Changing a minibinder against [ribosomal protein bS18]-alanine N-acetyltransferase

The target is [ribosomal protein bS18]-alanine N-acetyltransferase from Actinomycetaceae.

Target sequence: MGEGDAAIMETLERDIFAEDPWTSTMIEQELRAPGRLYLLAQAGGSEKSAAEPVGYGGVRIGPDADIMTIGVTRAWRGRGIGRELLNRLMEGAWSAGAERIFLEVRSSNVAAQRLYENAGFDAMGRVPRYFHHPLEDAITMRALAANRDFRHI

Starting binder: MDYEELFEAAEKVYEDFPSEEELIEYLKEKFPELYEEDPEFFNHVIRVFFSYFKNGGKPFKVEI

Nothing here was measured: every structure and outcome comes from a model that predicts structures.

Step 1. Problem: The starting binder is the first template, meaning the best design so far, and it has no reliable placement on the target. What does I64N do at its last residue? Solution: The change is predicted to be tolerated, with no real difference, and is not kept. Exchanging the hydrophobic tip for a polar amide leaves the binding mode just as uncertain.

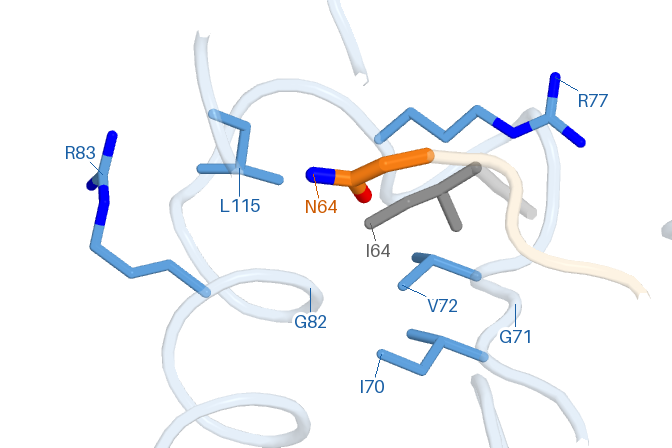
I64N near target Ile70, Gly82 and Leu115, with the old side chain in gray, the new one in orange and target residues in blue. These views use one predicted model apiece and draw its polar contacts as dashes; a bond that most other predictions lack is treated as absent in the text.

Step 2. Problem: Binder Ser51 in helix 4 and Lys61 in the strand have no contacts that can be trusted. How does S51F/K61R fare? Solution: The calculation strongly favors the pair, which becomes the template. Phe51 lies against target Trp22, Met26 and Met68. Arg61 forms a salt bridge with target Glu13, packs against Phe17 and Trp22, hydrogen-bonds to Thr69, and pairs its backbone with Met68 and Ile70. A ring on a hydrophobic patch and a guanidinium among aromatic and acidic groups could both anchor the binder, so neither gets sole credit.

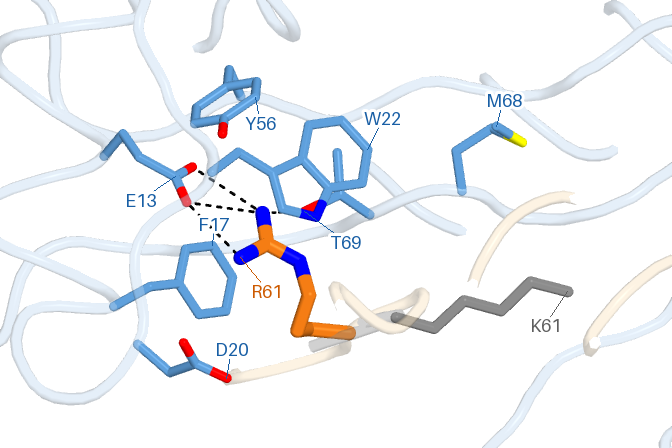
K61R among target Glu13, Phe17, Trp22, Met68 and Thr69.

Step 3. Problem: Glu20, in binder helix 2, makes a salt bridge with target Arg60. What follows from E20H? Solution: The change is predicted to be damaging and is dropped. His20 finds no lasting partner, probably because a shorter, mostly neutral side chain cannot replace the carboxylate opposite arginine.

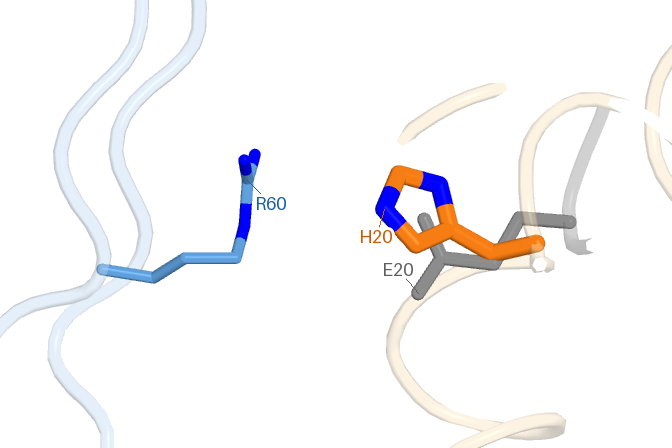
E20H beside target Arg60.

Step 4. Problem: Binder loop residue Pro59 touches target Tyr130 and Phe131, and its backbone hydrogen-bonds to Trp22. What is the effect of P59D? Solution: It is disfavored by the calculation, so proline stays. Asp59 keeps the same contacts. Binder Phe41 gains target Val127, while binder Tyr52 loses target Tyr130. The contacts offer little explanation, though a carboxylate may sit poorly among aromatic rings and near target Asp20.

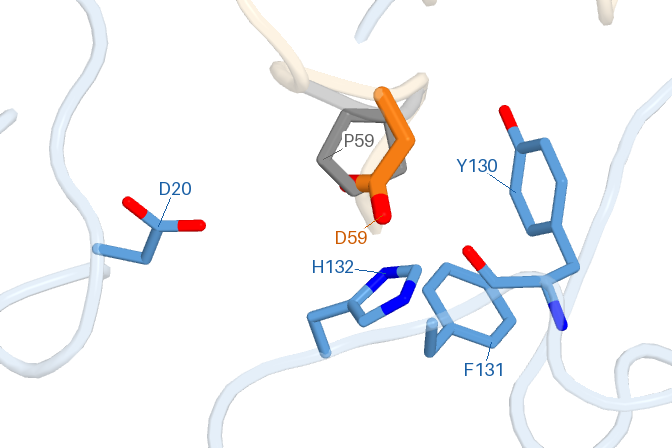
P59D near target Asp20, Tyr130 and Phe131.

Step 5. Problem: In the binder strand, Glu63 rests against target Ile16 and Phe17 and pairs its backbone with Ile70 and Val72. How does E63Y compare? Solution: The calculation disfavors it, and the template stands. Tyr63 holds on to target Phe17 and Ile70 but loses Ile16 and the pairing with Val72. The bulky ring may push the strand's end out of position.

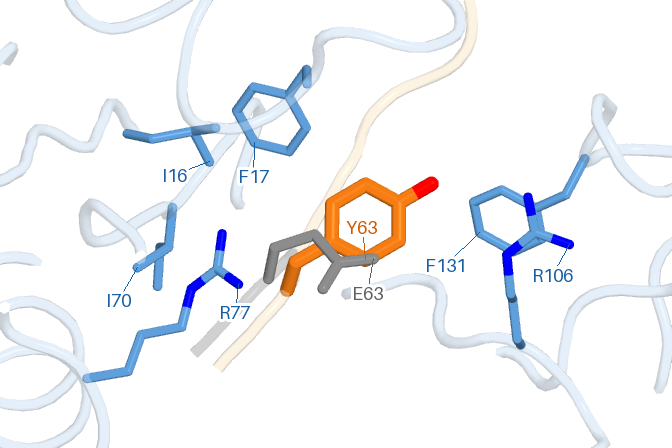
E63Y with target Ile16, Phe17 and Ile70.

Step 6. Problem: Arg47, in binder helix 4, forms salt bridges with target Asp64 and Asp66 and hydrogen-bonds to the Asp64 backbone, while lying near the like charge of Arg60. What happens with R47P? Solution: The prediction is that this is damaging, and it is set aside. Pro47 only grazes target Arg60, though binder Val45 gains target Val127. Losing the salt bridges probably outweighs any relief from repulsion, and proline may also distort the helix.

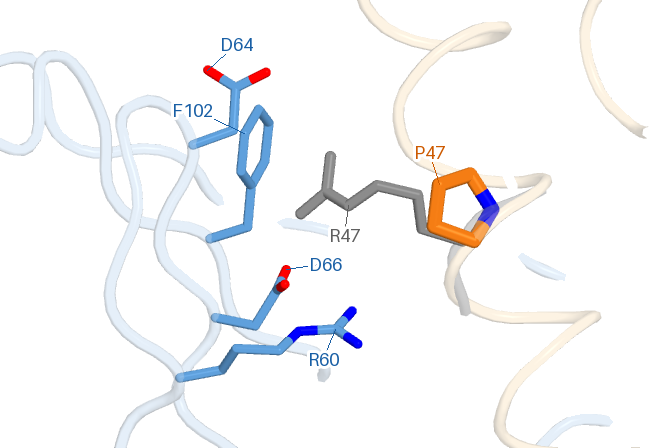
R47P near target Arg60, Asp64 and Asp66.

Step 7. Problem: On binder helix 4, Phe51 covers target Trp22, Met26 and Met68, and Asn55 touches Met26. What does F51W/N55I bring? Solution: The pair is disfavored by the calculation and is not kept. Ile55 still touches target Met26, but Trp51 retains only Met68. The following binder loop makes new contacts with target Asp20 and Glu104 but loses backbone hydrogen bonds to Trp22 and Tyr130. The indole may be too large for the patch, although isoleucine could share the blame.

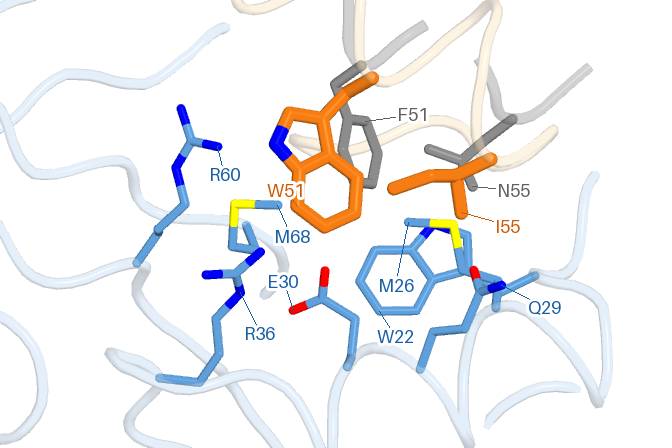
F51W/N55I around target Trp22, Met26 and Met68.

Step 8. Problem: Val48, also in binder helix 4, sits against target Tyr130. What comes of V48Y? Solution: It is predicted to be damaging, and valine remains. Tyr48 still meets target Tyr130, but binder Tyr52 no longer does. Binder Tyr3 loses target Pro128, and binder His44 shifts from target Thr140 to Glu104. The larger side chain seems to displace its neighbors.

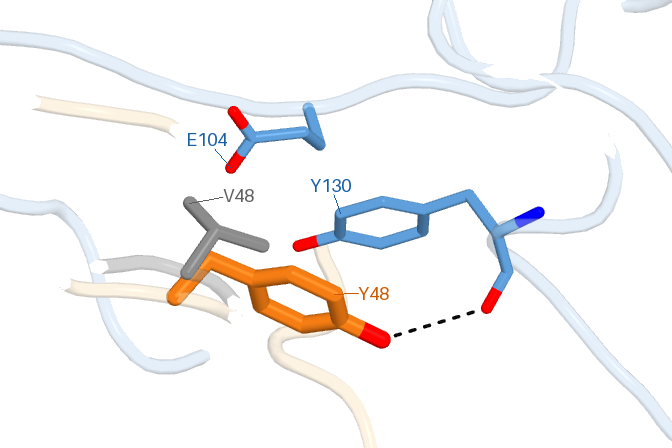
V48Y beside target Glu104 and Tyr130.

Step 9. Problem: Glu40 in binder helix 4 forms salt bridges with target Arg100 and Arg142 and touches Phe102 and Met124. Binder loop residue Lys58 forms a salt bridge with target Asp20, hydrogen-bonds to the Pro21 backbone, and lies along Trp22 and Met26. How does E40N/K58N do? Solution: The calculation disfavors the pair, leaving the template as it is. Asn40 merely touches target Arg100, and Asn58 keeps only the packing with Trp22 and Met26. Lost charge pairing is the likely cost, but it cannot be divided between the sites.

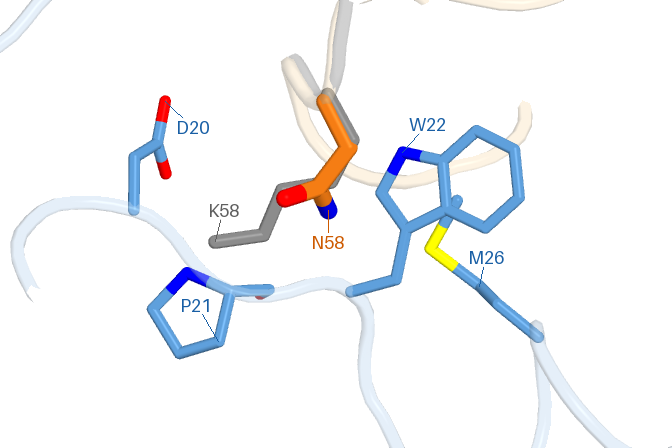
K58N near target Asp20, Pro21, Trp22 and Met26.

Step 10. Problem: Binder loop residue Phe60 touches target Asp66 and Met68, and its backbone hydrogen-bonds to Tyr130. Val62 in the binder strand meets target Ile70 and Tyr116. What results from F60P/V62A? Solution: This pair is predicted to be advantageous and enters the template. Pro60 keeps the contacts with target Met68 and Tyr130. Ala62 packs against target Leu103 and Tyr116, and its backbone now hydrogen-bonds to the Glu104 backbone and to Tyr116. Binder Arg61 also gains target Phe131. Alanine may let the strand settle closer while proline steadies the loop, but this step cannot separate them.

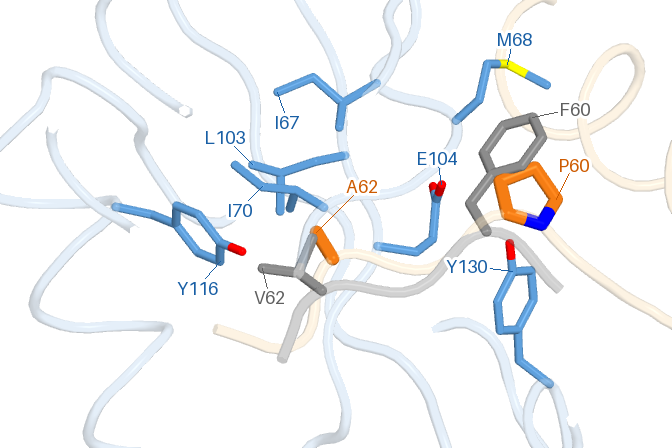
F60P/V62A among target Met68, Leu103, Glu104, Tyr116 and Tyr130.

Step 11. Problem: Binder Pro59 now touches target Tyr130 and keeps its backbone hydrogen bond to Trp22. Where does P59G lead? Solution: The change is favored by the calculation and is carried forward. Gly59 keeps only the bond to target Trp22, but binder Tyr52 now packs against target Tyr130 and hydrogen-bonds to its backbone. Binder Arg47 regains the target Asp64 backbone. Unlike aspartate, glycine adds no charge and takes up little room, which may let its neighbors fit better.

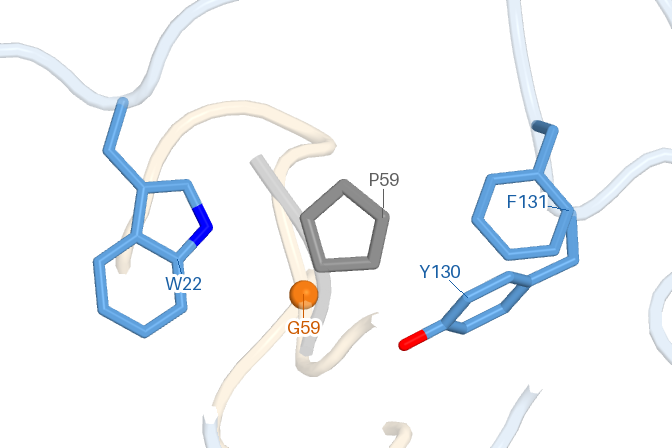
P59G with target Trp22, Tyr130 and Phe131.

Step 12. Problem: Asn55 in binder helix 4 touches only target Met26. How is N55Y judged? Solution: It is predicted to be damaging and is discarded. Tyr55 keeps target Met26 and adds packing and a hydrogen bond with Gln29, while binder Arg47 loses its bond to the target Asp64 backbone. A slight shift of the helix might be responsible, but the contacts do not settle it.

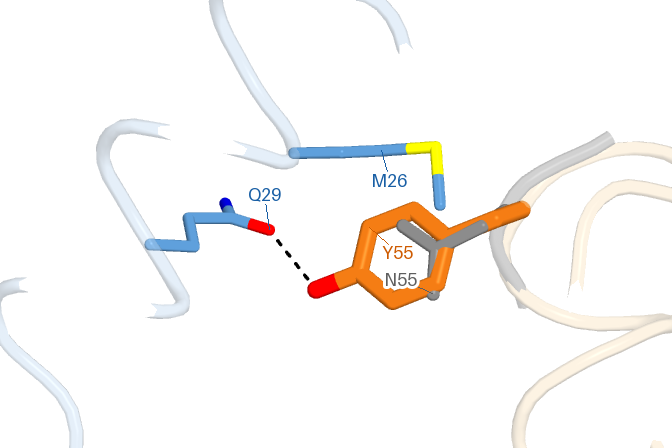
N55Y beside target Met26 and Gln29.

Step 13. Problem: Binder Glu63 now touches target Phe17 and Arg106, pairs its backbone with Ile70, and hydrogen-bonds to Asn109 and the Arg106 backbone. What does E63W do? Solution: The calculation disfavors it, so glutamate stays. Trp63 keeps target Phe17 and Ile70 and reaches Arg77, but the bonds to Arg106 and Asn109 vanish. Binder Arg61 and Ala62 lose hydrogen bonds to target Tyr56 and Tyr116, respectively. A new salt bridge between binder Glu8 and target Arg129 does not compensate. As with tyrosine, a large ring appears to unsettle the strand.

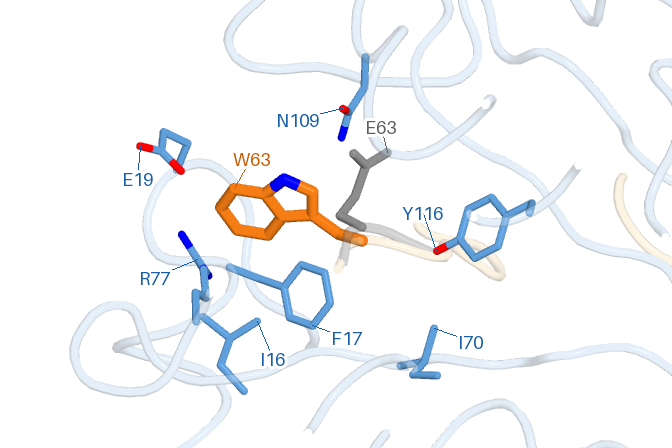
E63W near target Phe17, Ile70, Arg77 and Asn109.

Step 14. Problem: Binder Val48 touches target Glu104 and Tyr130, and binder Glu63 has the contacts just described. What is the outcome of V48F/E63Y? Solution: Together they are predicted to be severely damaging, and neither is kept. Phe48 loses target Tyr130. Tyr63 picks up target Ile16 and a hydrogen bond to Arg77 but gives up those to Arg106 and Asn109. Binder Arg47 and Ala62 also lose hydrogen bonds. Aromatics were disfavored at each position separately, so both probably contribute.

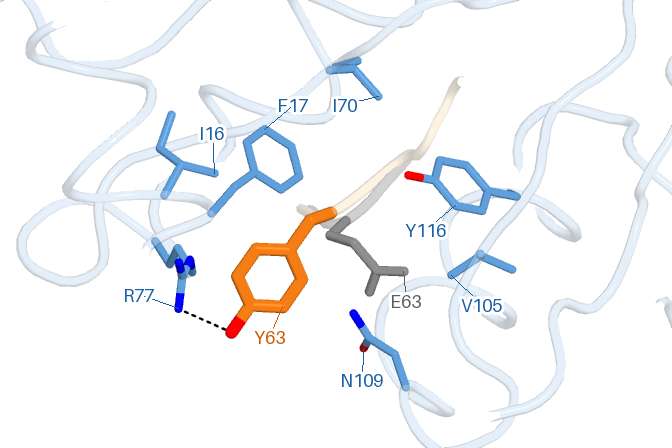
E63Y among target Ile16, Phe17, Arg77 and Asn109.

Step 15. Problem: Binder Phe51 lies against target Trp22, Met26, Glu30 and Met68. Binder Arg61 engages target Glu13, Phe17, Trp22, Tyr56, Thr69 and Phe131, and the backbones of Met68 and Ile70. What follows from F51D/R61Y? Solution: The calculation strongly disfavors this pair, and the template is unchanged. Asp51 exchanges its packing for a salt bridge with target Arg60, which binder Glu20 loses. Tyr61 keeps only target Phe17, and binder Tyr52 leaves target Tyr130. Both likely anchors go at once, so their separate costs are unknown.

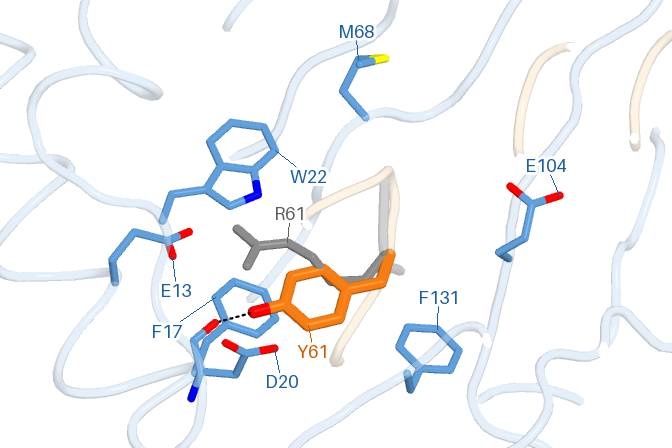
R61Y near target Glu13, Phe17, Trp22 and Phe131.

Step 16. Problem: Binder Ala62 packs against target Leu103 and Tyr116, with backbone hydrogen bonds to Glu104 and Tyr116. What happens when A62V restores the original residue? Solution: The reversal is predicted to be damaging, so alanine stays. Val62 adds packing with target Ile67, Ile70 and Val105 but loses the bond to Tyr116. Binder Arg61 loses its bonds to target Tyr56 and Ile70, and binder Glu63 its bond to Arg106. This single change supports alanine in its own right, probably because branching holds the strand away from its partners.

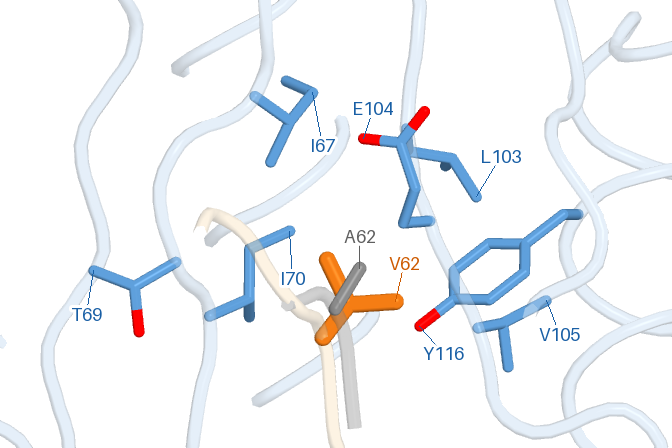
A62V among target Ile67, Ile70, Leu103, Val105 and Tyr116.

Step 17. Problem: Phe7, in binder helix 1, has no consistent contact with the target. How does F7Y fare? Solution: The calculation favors it, and it joins the template. Tyr7 has no consistent target partner either, and binder Arg61 loses its hydrogen bond to target Tyr56. The contacts do not explain the gain.

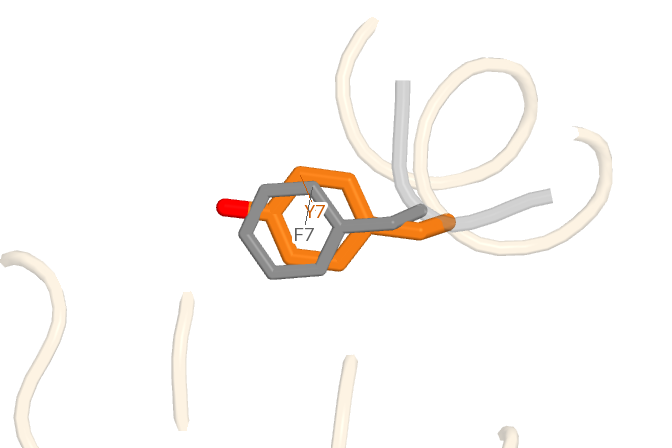
F7Y, with no target residue close enough to be drawn.

Step 18. Problem: His44 in binder helix 4 hydrogen-bonds to target Asp66 and Glu104 and touches Phe102. Binder Phe51 still covers target Trp22, Met26, Glu30 and Met68. What does H44N/F51Y do? Solution: The pair is predicted to be tolerated, without clear gain or loss, and is not adopted. Asn44 gives up target Asp66, while Tyr51 loses Trp22 and gains a hydrogen bond to Glu30. Binder Glu40 gains salt bridges with target Arg100 and Arg142 as binder Asp38 loses its own with Arg142. These exchanges may roughly cancel.

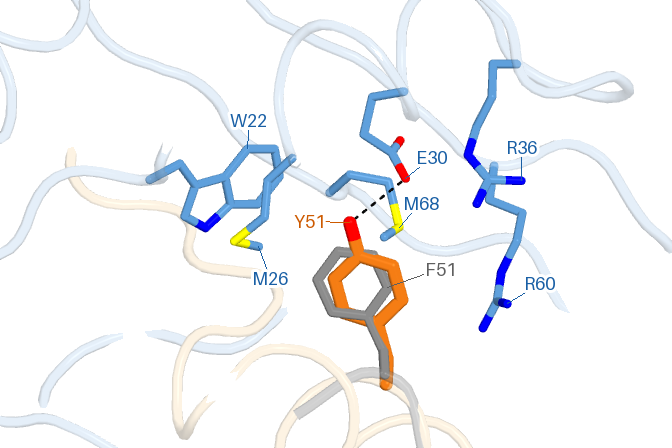
F51Y with target Trp22, Met26, Glu30 and Met68.

The best design is the template from step 17, carrying F7Y/S51F/P59G/F60P/K61R/V62A. The calculation strongly favors it over the start and models its interface with confidence.

Final binder: MDYEELYEAAEKVYEDFPSEEELIEYLKEKFPELYEEDPEFFNHVIRVFFFYFKNGGKGPRAEI

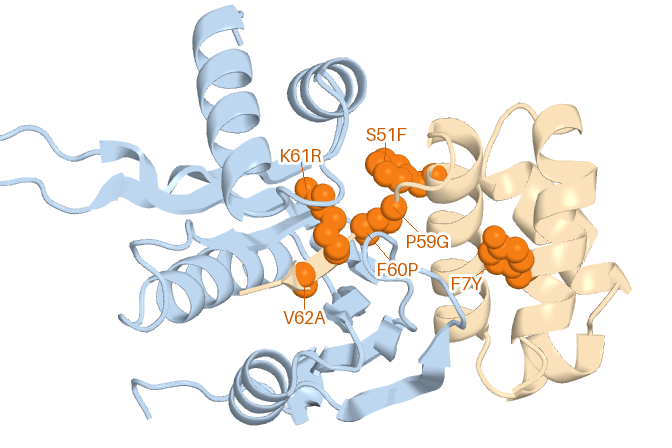
The final complex, with the target in pale blue, the binder in pale orange and side chains that differ from the start as orange spheres.

For this target, the predictions favor an interface carried by binder helix 4 and the loop and strand after it. The apparent anchors are phenylalanine at 51, on target Trp22, Met26 and Met68, and arginine at 61, reaching target Glu13 among aromatic rings. The strand hydrogen-bonds through its backbone to target Met68, Ile70 and Glu104, and does best with a small alanine at 62 and glutamate at 63. Glycine is favored at 59, followed by a proline that was never tested alone. Valine at 48 seems to leave room for binder Tyr52 against target Tyr130. Tyrosine at 7 is favored for unclear reasons.

The predictions also favor keeping complementary charges: binder Glu20 opposite target Arg60, binder Arg47 near target Asp64 and Asp66, and, on evidence from a paired change, binder Glu40 and Lys58 near target Arg100 and Asp20. They weigh against aromatic rings at binder positions 48, 55 and 63, proline at 47, aspartate at 59 and valine at 62. Extra side-chain contacts tend not to help here when they cost hydrogen bonds involving the backbone.